User: A tryptophan touched by both antibody chains stands out on this target, cytochrome c oxidase subunit 6B-like protein new16 from Microascales.

Target: MGLFGSSKEETRREAVRSGSAVPTRSERLLCWAARDAYFACLDANNIVNAHAEAAAAAAKCPAESKEFERDCARQWVKYFKDWRVADDARRKRIEKLEKEGAEPINLAVRPVN

Starting Fv: VH: QVQLVESGGGVVQPGRSLRLSCAASGFTFSDYDMHWVRQAPGKGLEWVAVIDIVLGNTYYTDSVKGRFTISRDNSKNTLYLQMNTLRAEDTAVYYCARLPGPYRSPSSYENNVWGKGTTVTVSS VL: DIQMTQSPSSLSASVGDRVTITCRASQSDGIILNWYQQKPGKAPKLLIYAFDDLPSGVPSRFSGSGSGTDFTLTISSLQPEDFATYYCQQSFYHSYTFGGGTKVEIK

A model of the two together, with the target as the first chain:
């Protein structure tokens, strides 16, 4: 099976990326896996905001970025990068309040958003 | 047990104000965006407002913008809706809700919780 | 923002029927679509998350699908407890919109 860039497979992939097709659960699982790999790479390189540090992110995590953008709808890629920044800001605010003597928040397992 | 309980509904005249409260329990309140959704008698659901977990940014449906204010107190696990300049068309059951967020994982549907609602009637 | 047009507004059906309810979004780019069931006097219940995911405890006769801006809830074999009003609901970032609802009544 040597056809690189199969017209049918690439047409489906682009339809999911552009938002003109609804991704299947299998396609969503691939997107989440690629996202998690990219964010793990950003963590290892101390990058929070992939938009503001786009050059560093591209230099440090090129393969992971490519897979993330390949496997997810473009609007979800943007959304997840924005959410990462928002979640980091929230976590830092909670840590600051705890250092200032606020009672610890219940540490039950936190759902992934 | 995850629970949301609304209060503060009542009968008021047009132009008056009410403040709704929603007490949350059984989950880490500060981890979730929180919503108000309303339903006029015999009508469908209408999303009203959300307050997010990022700096407390707020968003509203157009018909309430400038009149309603959503807020939260994470130390009290309580969500609020301040409703000013009430109109007859604001008459509805108001639900406090933890709606599913944007799609992030297979377990995101576990984020859905609704209260029982509190009734607001605006009439002269 | 994004408008949701839900149809039909009501339908009558018999136990065992296959029921199809549709929603059309004014745009499809990046939205997440959910379905809710509501019985009289009760709060809505999440039925389908993110196009086609069934929460734990939701019967397998319910399924969701979508293509472009058109989204469908299907009940493969209607049961007595399924007579209710169904709503689609979209989210896109911080924009949230419910469809107008579809009341499913016993024939």

How should I read the mutants?

Model: Every structure and outcome here is a model's prediction, unverified by experiment. H: and L: mark the antibody's heavy and light chains, each numbered sequentially. Unprefixed residues, like that tryptophan, W76, are the target's.

User: Claim: H:Y103W is a better binder than the parent sequence. Agree or disagree?

Model: Disagree; it is predicted to bind worse. This CDR-H3 tyrosine rests against R28 and W76. With tryptophan the model finds no reliable arrangement, perhaps because the larger ring fits poorly.

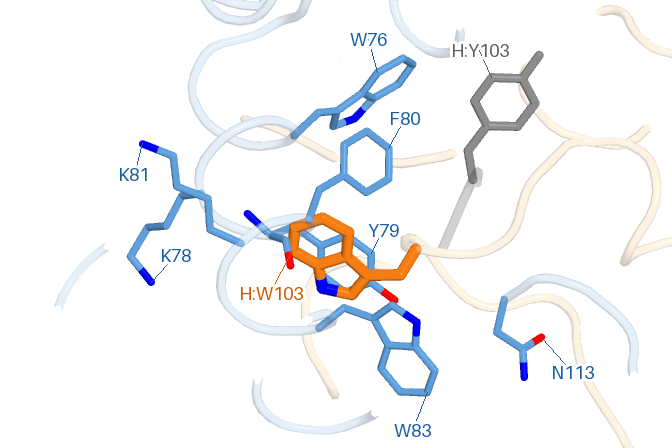
H:Y103W overlaid on the parent pose near W76, Y79 and W83, with the old side chain gray, the new orange and target residues blue. Throughout, dashed lines are the polar contacts of just the one model drawn; the text counts only contacts that most of the models share.

User: Quick sanity check on L:F51I: gain, loss, or wash?

Model: A predicted loss. The CDR-L2 phenylalanine lies against V22 and P23, while the mutant's placement is uncertain. A flat ring may cover this nonpolar loop better than a branched chain.

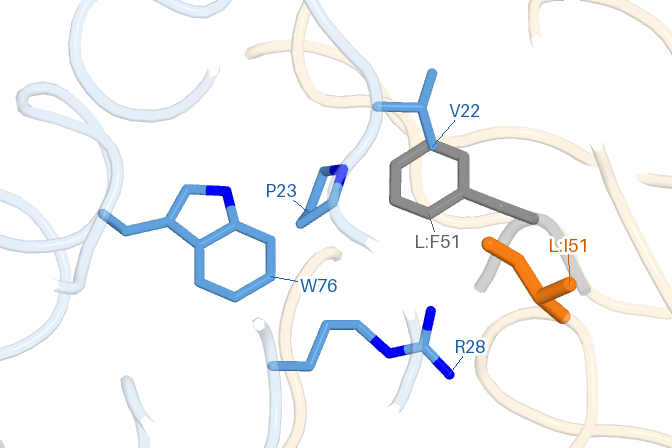
L:F51I with V22, P23, R28 and W76.

User: Identify the impact of H:P106V on binding strength.

Model: Predicted strength decreases. This CDR-H3 proline nestles against L29 and W32, and valine yields no dependable pose. Both are nonpolar, so proline's rigidity may be what matters.

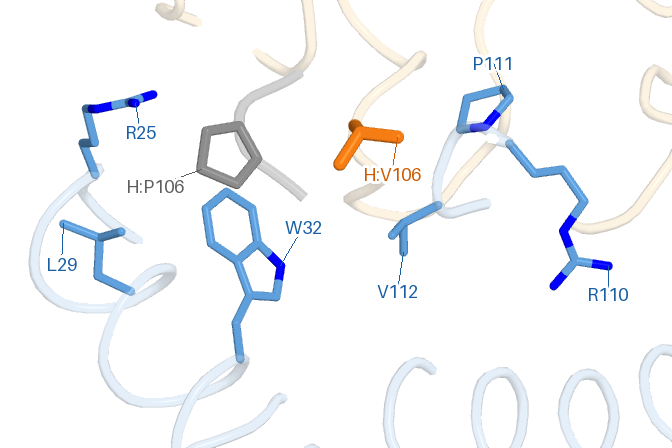
H:P106V overlaid on the parent pose near L29 and W32.

User: Claim: H:P102L beats the parent sequence. Agree?

Model: Agree; it is predicted to bind far better, and becomes the parent sequence. Proline at this CDR-H3 position meets only Y79, whereas leucine reaches W32, W76, Y79 and F80. Its longer, more flexible chain plausibly suits that aromatic cluster. The pose also shifts, moving H:Y103 off W76 and onto W83.

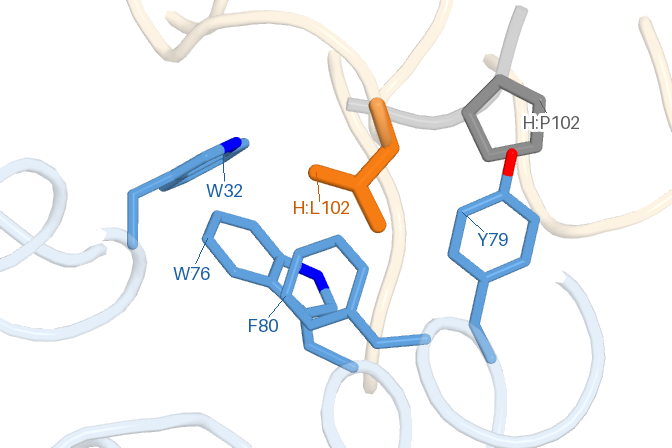
H:P102L with W32, W76, Y79 and F80.

User: And H:L102F: gain, loss, or wash?

Model: A loss, in the model. Phenylalanine meets the same aromatics as leucine, so the contacts don't explain it. The pose shifts, perhaps to accommodate the rigid ring.

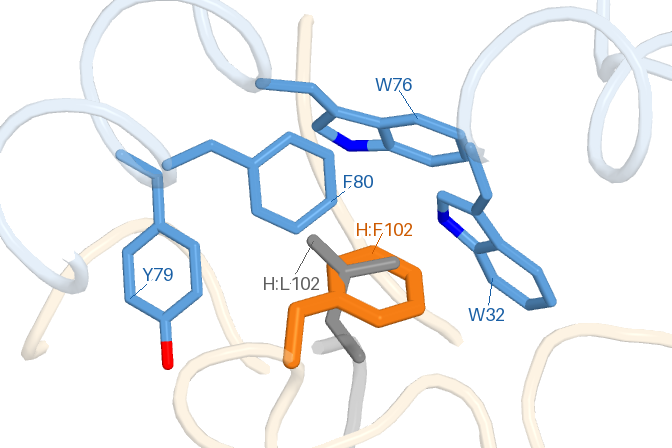
H:L102F with W32, W76, Y79 and F80.

User: What do H:S30D and H:L102I together do to binding?

Model: Predicted strength drops sharply. In CDR-H1, serine only grazes R90, while aspartate forms a salt bridge with R93. Isoleucine keeps W76, Y79 and F80 but loses W32. Neither mutation can be blamed alone, and the new salt bridge doesn't rescue the pair.

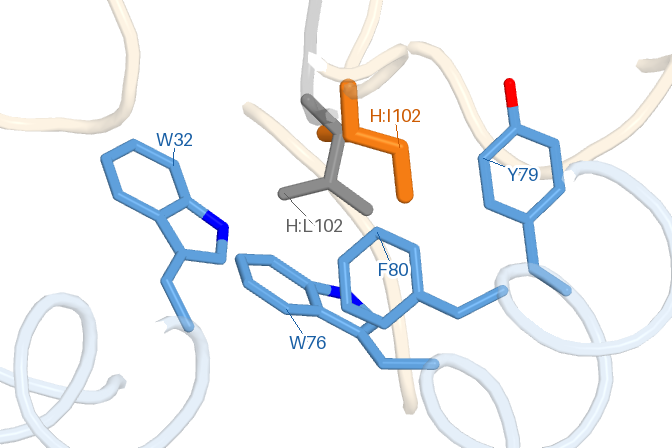
H:L102I with W32, W76, Y79 and F80.

User: Claim: L:D53N improves on the parent sequence. Agree?

Model: Disagree; it is expected to bind far worse. This CDR-L2 aspartate forms salt bridges with R25 and R28, and the mutant has no trustworthy pose. Asparagine is similar in size but neutral, which points to the missing charge.

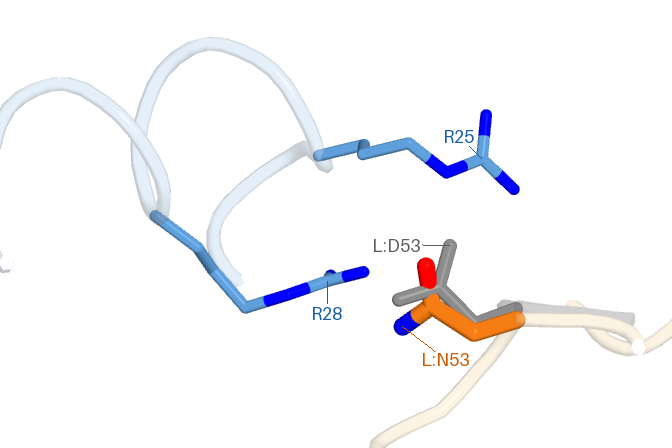
L:D53N overlaid on the parent pose beside R25 and R28.

User: Quick check on H:I53Y: gain, loss, or wash?

Model: A predicted gain, so it joins the parent sequence. The CDR-H2 isoleucine touches W83, D87 and R90; tyrosine concentrates on R90. H:V54 picks up D87 and R90, and the H:S30 backbone hydrogen-bonds to R90, though L:Y93 loses a bond to D82. Aromatic rings pair well with arginine, which may explain the benefit.

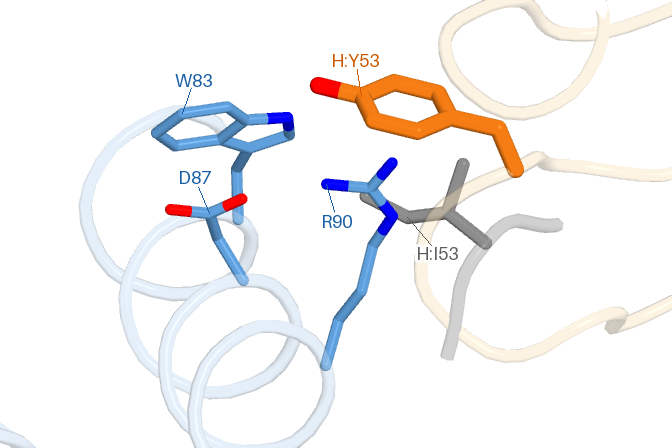
H:I53Y with W83, D87 and R90.

User: Identify the impact of H:S105E with L:S95P.

Model: Computed binding strength increases, and both are carried forward. Neither serine, in CDR-H3 or CDR-L3, has a lasting target contact. The glutamate merely brushes R35, and the proline stays clear. The pose shifts: L:D29 gains a salt bridge with R74 and L:F92 meets W76, while L:Y93 leaves Y79. The benefit looks indirect and can't be assigned to either mutation.

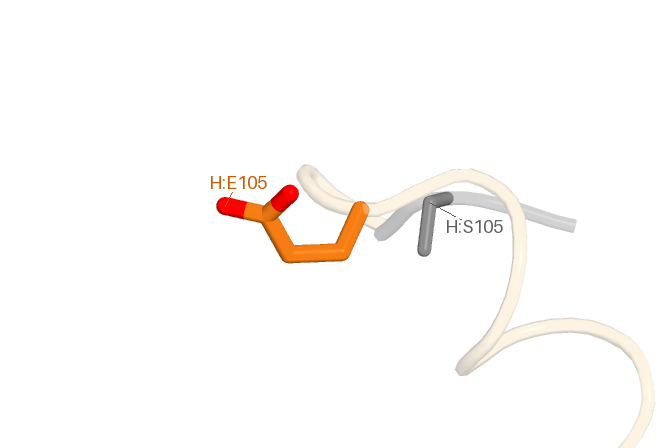
H:S105E, with no target residue close enough to draw.

User: Claim: L:D29E makes a better binder. Agree?

Model: Disagree; it is predicted to be about equal, so aspartate stays. In CDR-L1, aspartate pairs with R74, touches Q75 and bonds to G19 backbone to backbone. Glutamate only skims S18, G19 and Q75, but L:G30 takes over the G19 bond, possibly compensating.

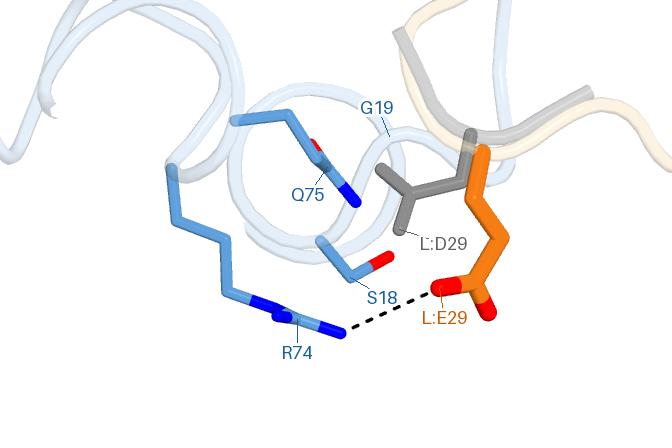
L:D29E with S18, G19, R74 and Q75.

User: H:G56D: gain, loss, or wash?

Model: A predicted wash, and it isn't kept. The CDR-H2 glycine grazes A108, and aspartate finds no steady partner. As the pose shifts, L:S28 gains S20 while L:D29 loses R74 and Q75, changes that may cancel.

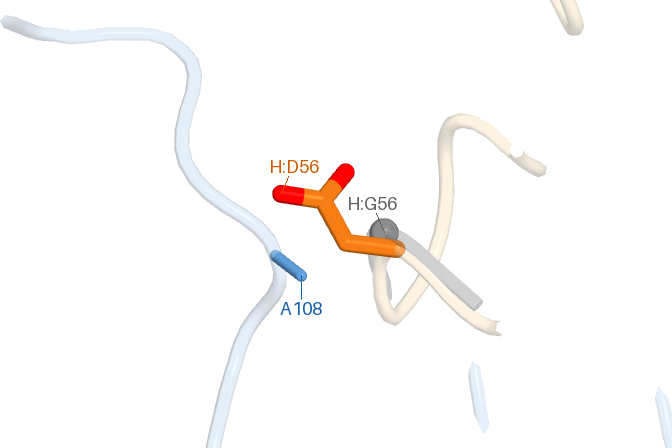
H:G56D with A108.

User: How does H:R104Y affect binding strength?

Model: It is essentially unaffected in the model, so arginine stays. This CDR-H3 arginine leans on W83 and bonds to R35 through its backbone. Tyrosine keeps the W83 contact, and the H:Y103 backbone picks up R35. The positive charge seems dispensable.

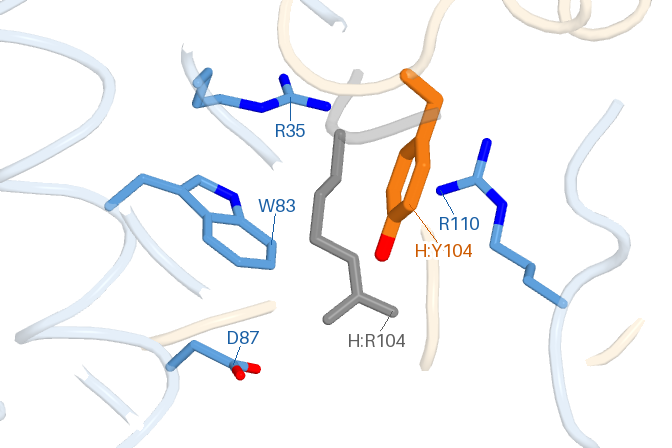
H:R104Y with R35, W83 and D87.

User: Claim: H:R104G outdoes the parent sequence. Agree?

Model: Disagree; predicted binding is worse. Glycine gives up W83 and R35 and only just reaches W32, while H:L102 loses W32 and its backbone bond to Y79. A large side chain here probably both covers W83 and steadies the loop.

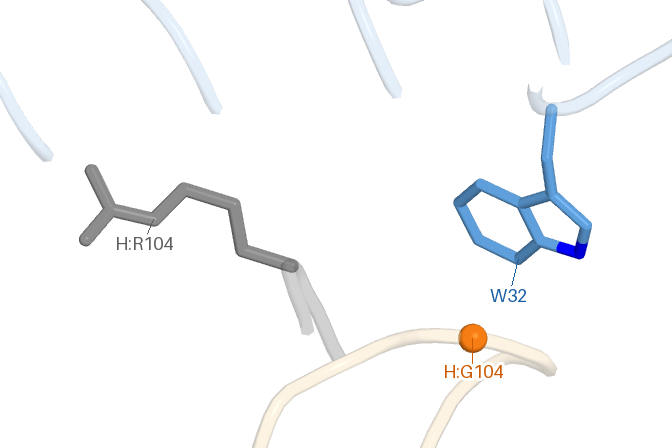
H:R104G near W32, with the parent overlaid on the new pose.

User: Sanity check on L:D53E: gain, loss, or wash?

Model: An expected wash, so aspartate remains. Glutamate preserves the salt bridges with R25 and R28. Set beside asparagine, this suggests that charge matters more than length here.

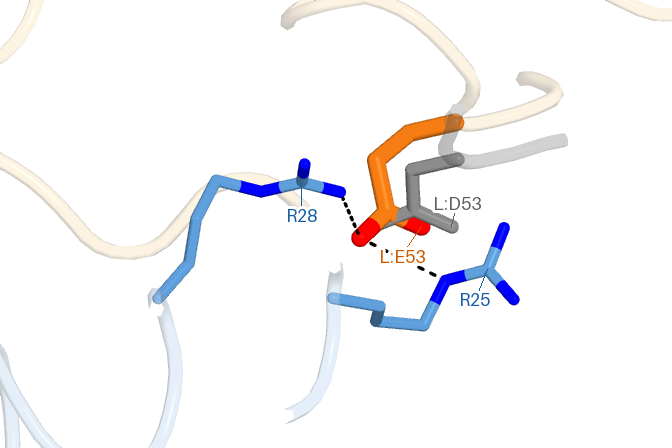
L:D53E with R25 and R28.

User: Identify the impact of L:I31Y with L:Y93A.

Model: Predicted strength decreases. In CDR-L1, isoleucine lightly touches V22 and W76, whereas tyrosine settles against V22. In CDR-L3, alanine loses tyrosine's faint contact with Q75. Elsewhere, H:L102 loses W32 and L:D29 loses R74, but similar losses occur in neutral mutants. The cause is unclear, as is each mutation's share.

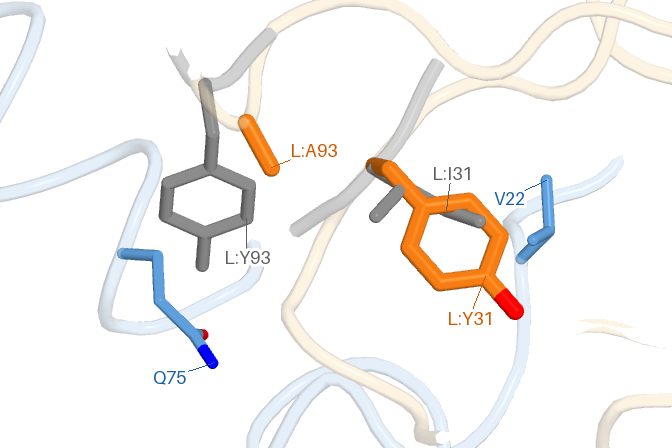
L:I31Y and L:Y93A with V22 and Q75.

User: Claim: H:L102R binds better than the parent sequence. Agree?

Model: Disagree; the prediction is about equal, so leucine stays. The pose shifts, and arginine retains only Y79 from leucine's aromatic cluster. The contacts don't explain this tolerance, though arginine is also flexible and can lie along a ring. Covering the whole cluster appears not to be essential.

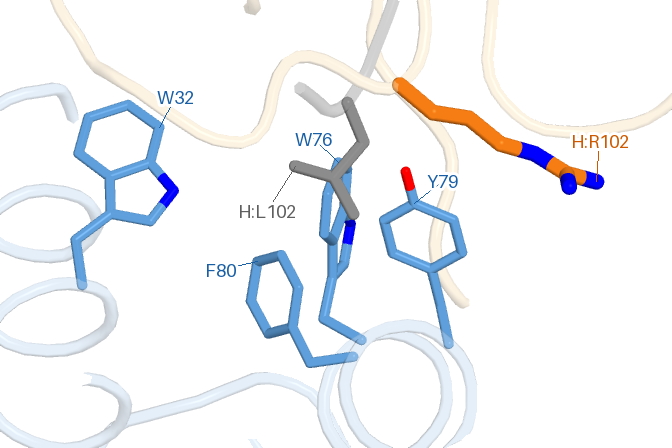
H:L102R with W32, W76, Y79 and F80.

User: Which design comes out best, and what does this target want?

Model: The best carries H:I53Y, H:P102L, H:S105E and L:S95P. It is predicted to bind far better than the start, with a confidently modelled interface.

Final Fv: VH: QVQLVESGGGVVQPGRSLRLSCAASGFTFSDYDMHWVRQAPGKGLEWVAVIDYVLGNTYYTDSVKGRFTISRDNSKNTLYLQMNTLRAEDTAVYYCARLPGLYREPSSYENNVWGKGTTVTVSS VL: DIQMTQSPSSLSASVGDRVTITCRASQSDGIILNWYQQKPGKAPKLLIYAFDDLPSGVPSRFSGSGSGTDFTLTISSLQPEDFATYYCQQSFYHPYTFGGGTKVEIK

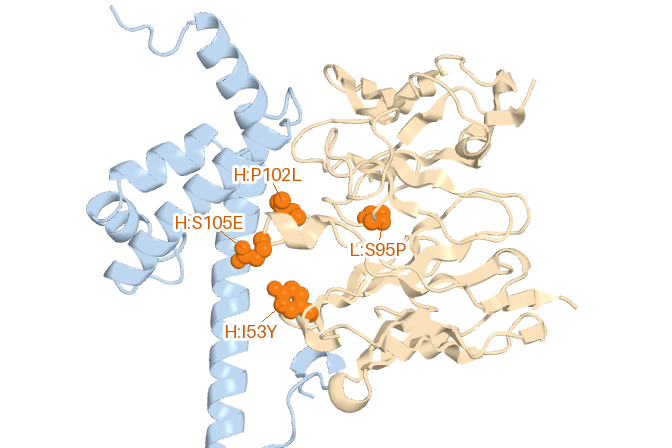
The final complex, with the target pale blue, the binder pale orange and side chains that differ from the start as orange spheres.

The predictions favor a flexible side chain at H:102, by the aromatic cluster of W32, W76, Y79 and F80. Leucine gives the largest gain, arginine roughly matches it, and phenylalanine falls short. Nearby, they favor proline at H:106 against L29 and W32, tyrosine over tryptophan at H:103, and a large residue such as arginine or tyrosine at H:104 against W83.

Around that center, they favor aspartate or glutamate at L:53 for R25 and R28, phenylalanine at L:51 against V22, and tyrosine at H:53 against R90. H:S105E and L:S95P are supported only as a pair, while L:29 and H:56 tolerate the changes tried.

The predictions argue most strongly against neutralizing L:53 or combining H:S30D with H:L102I. They also disfavor isoleucine at L:51, valine at H:106, glycine at H:104, and L:I31Y with L:Y93A.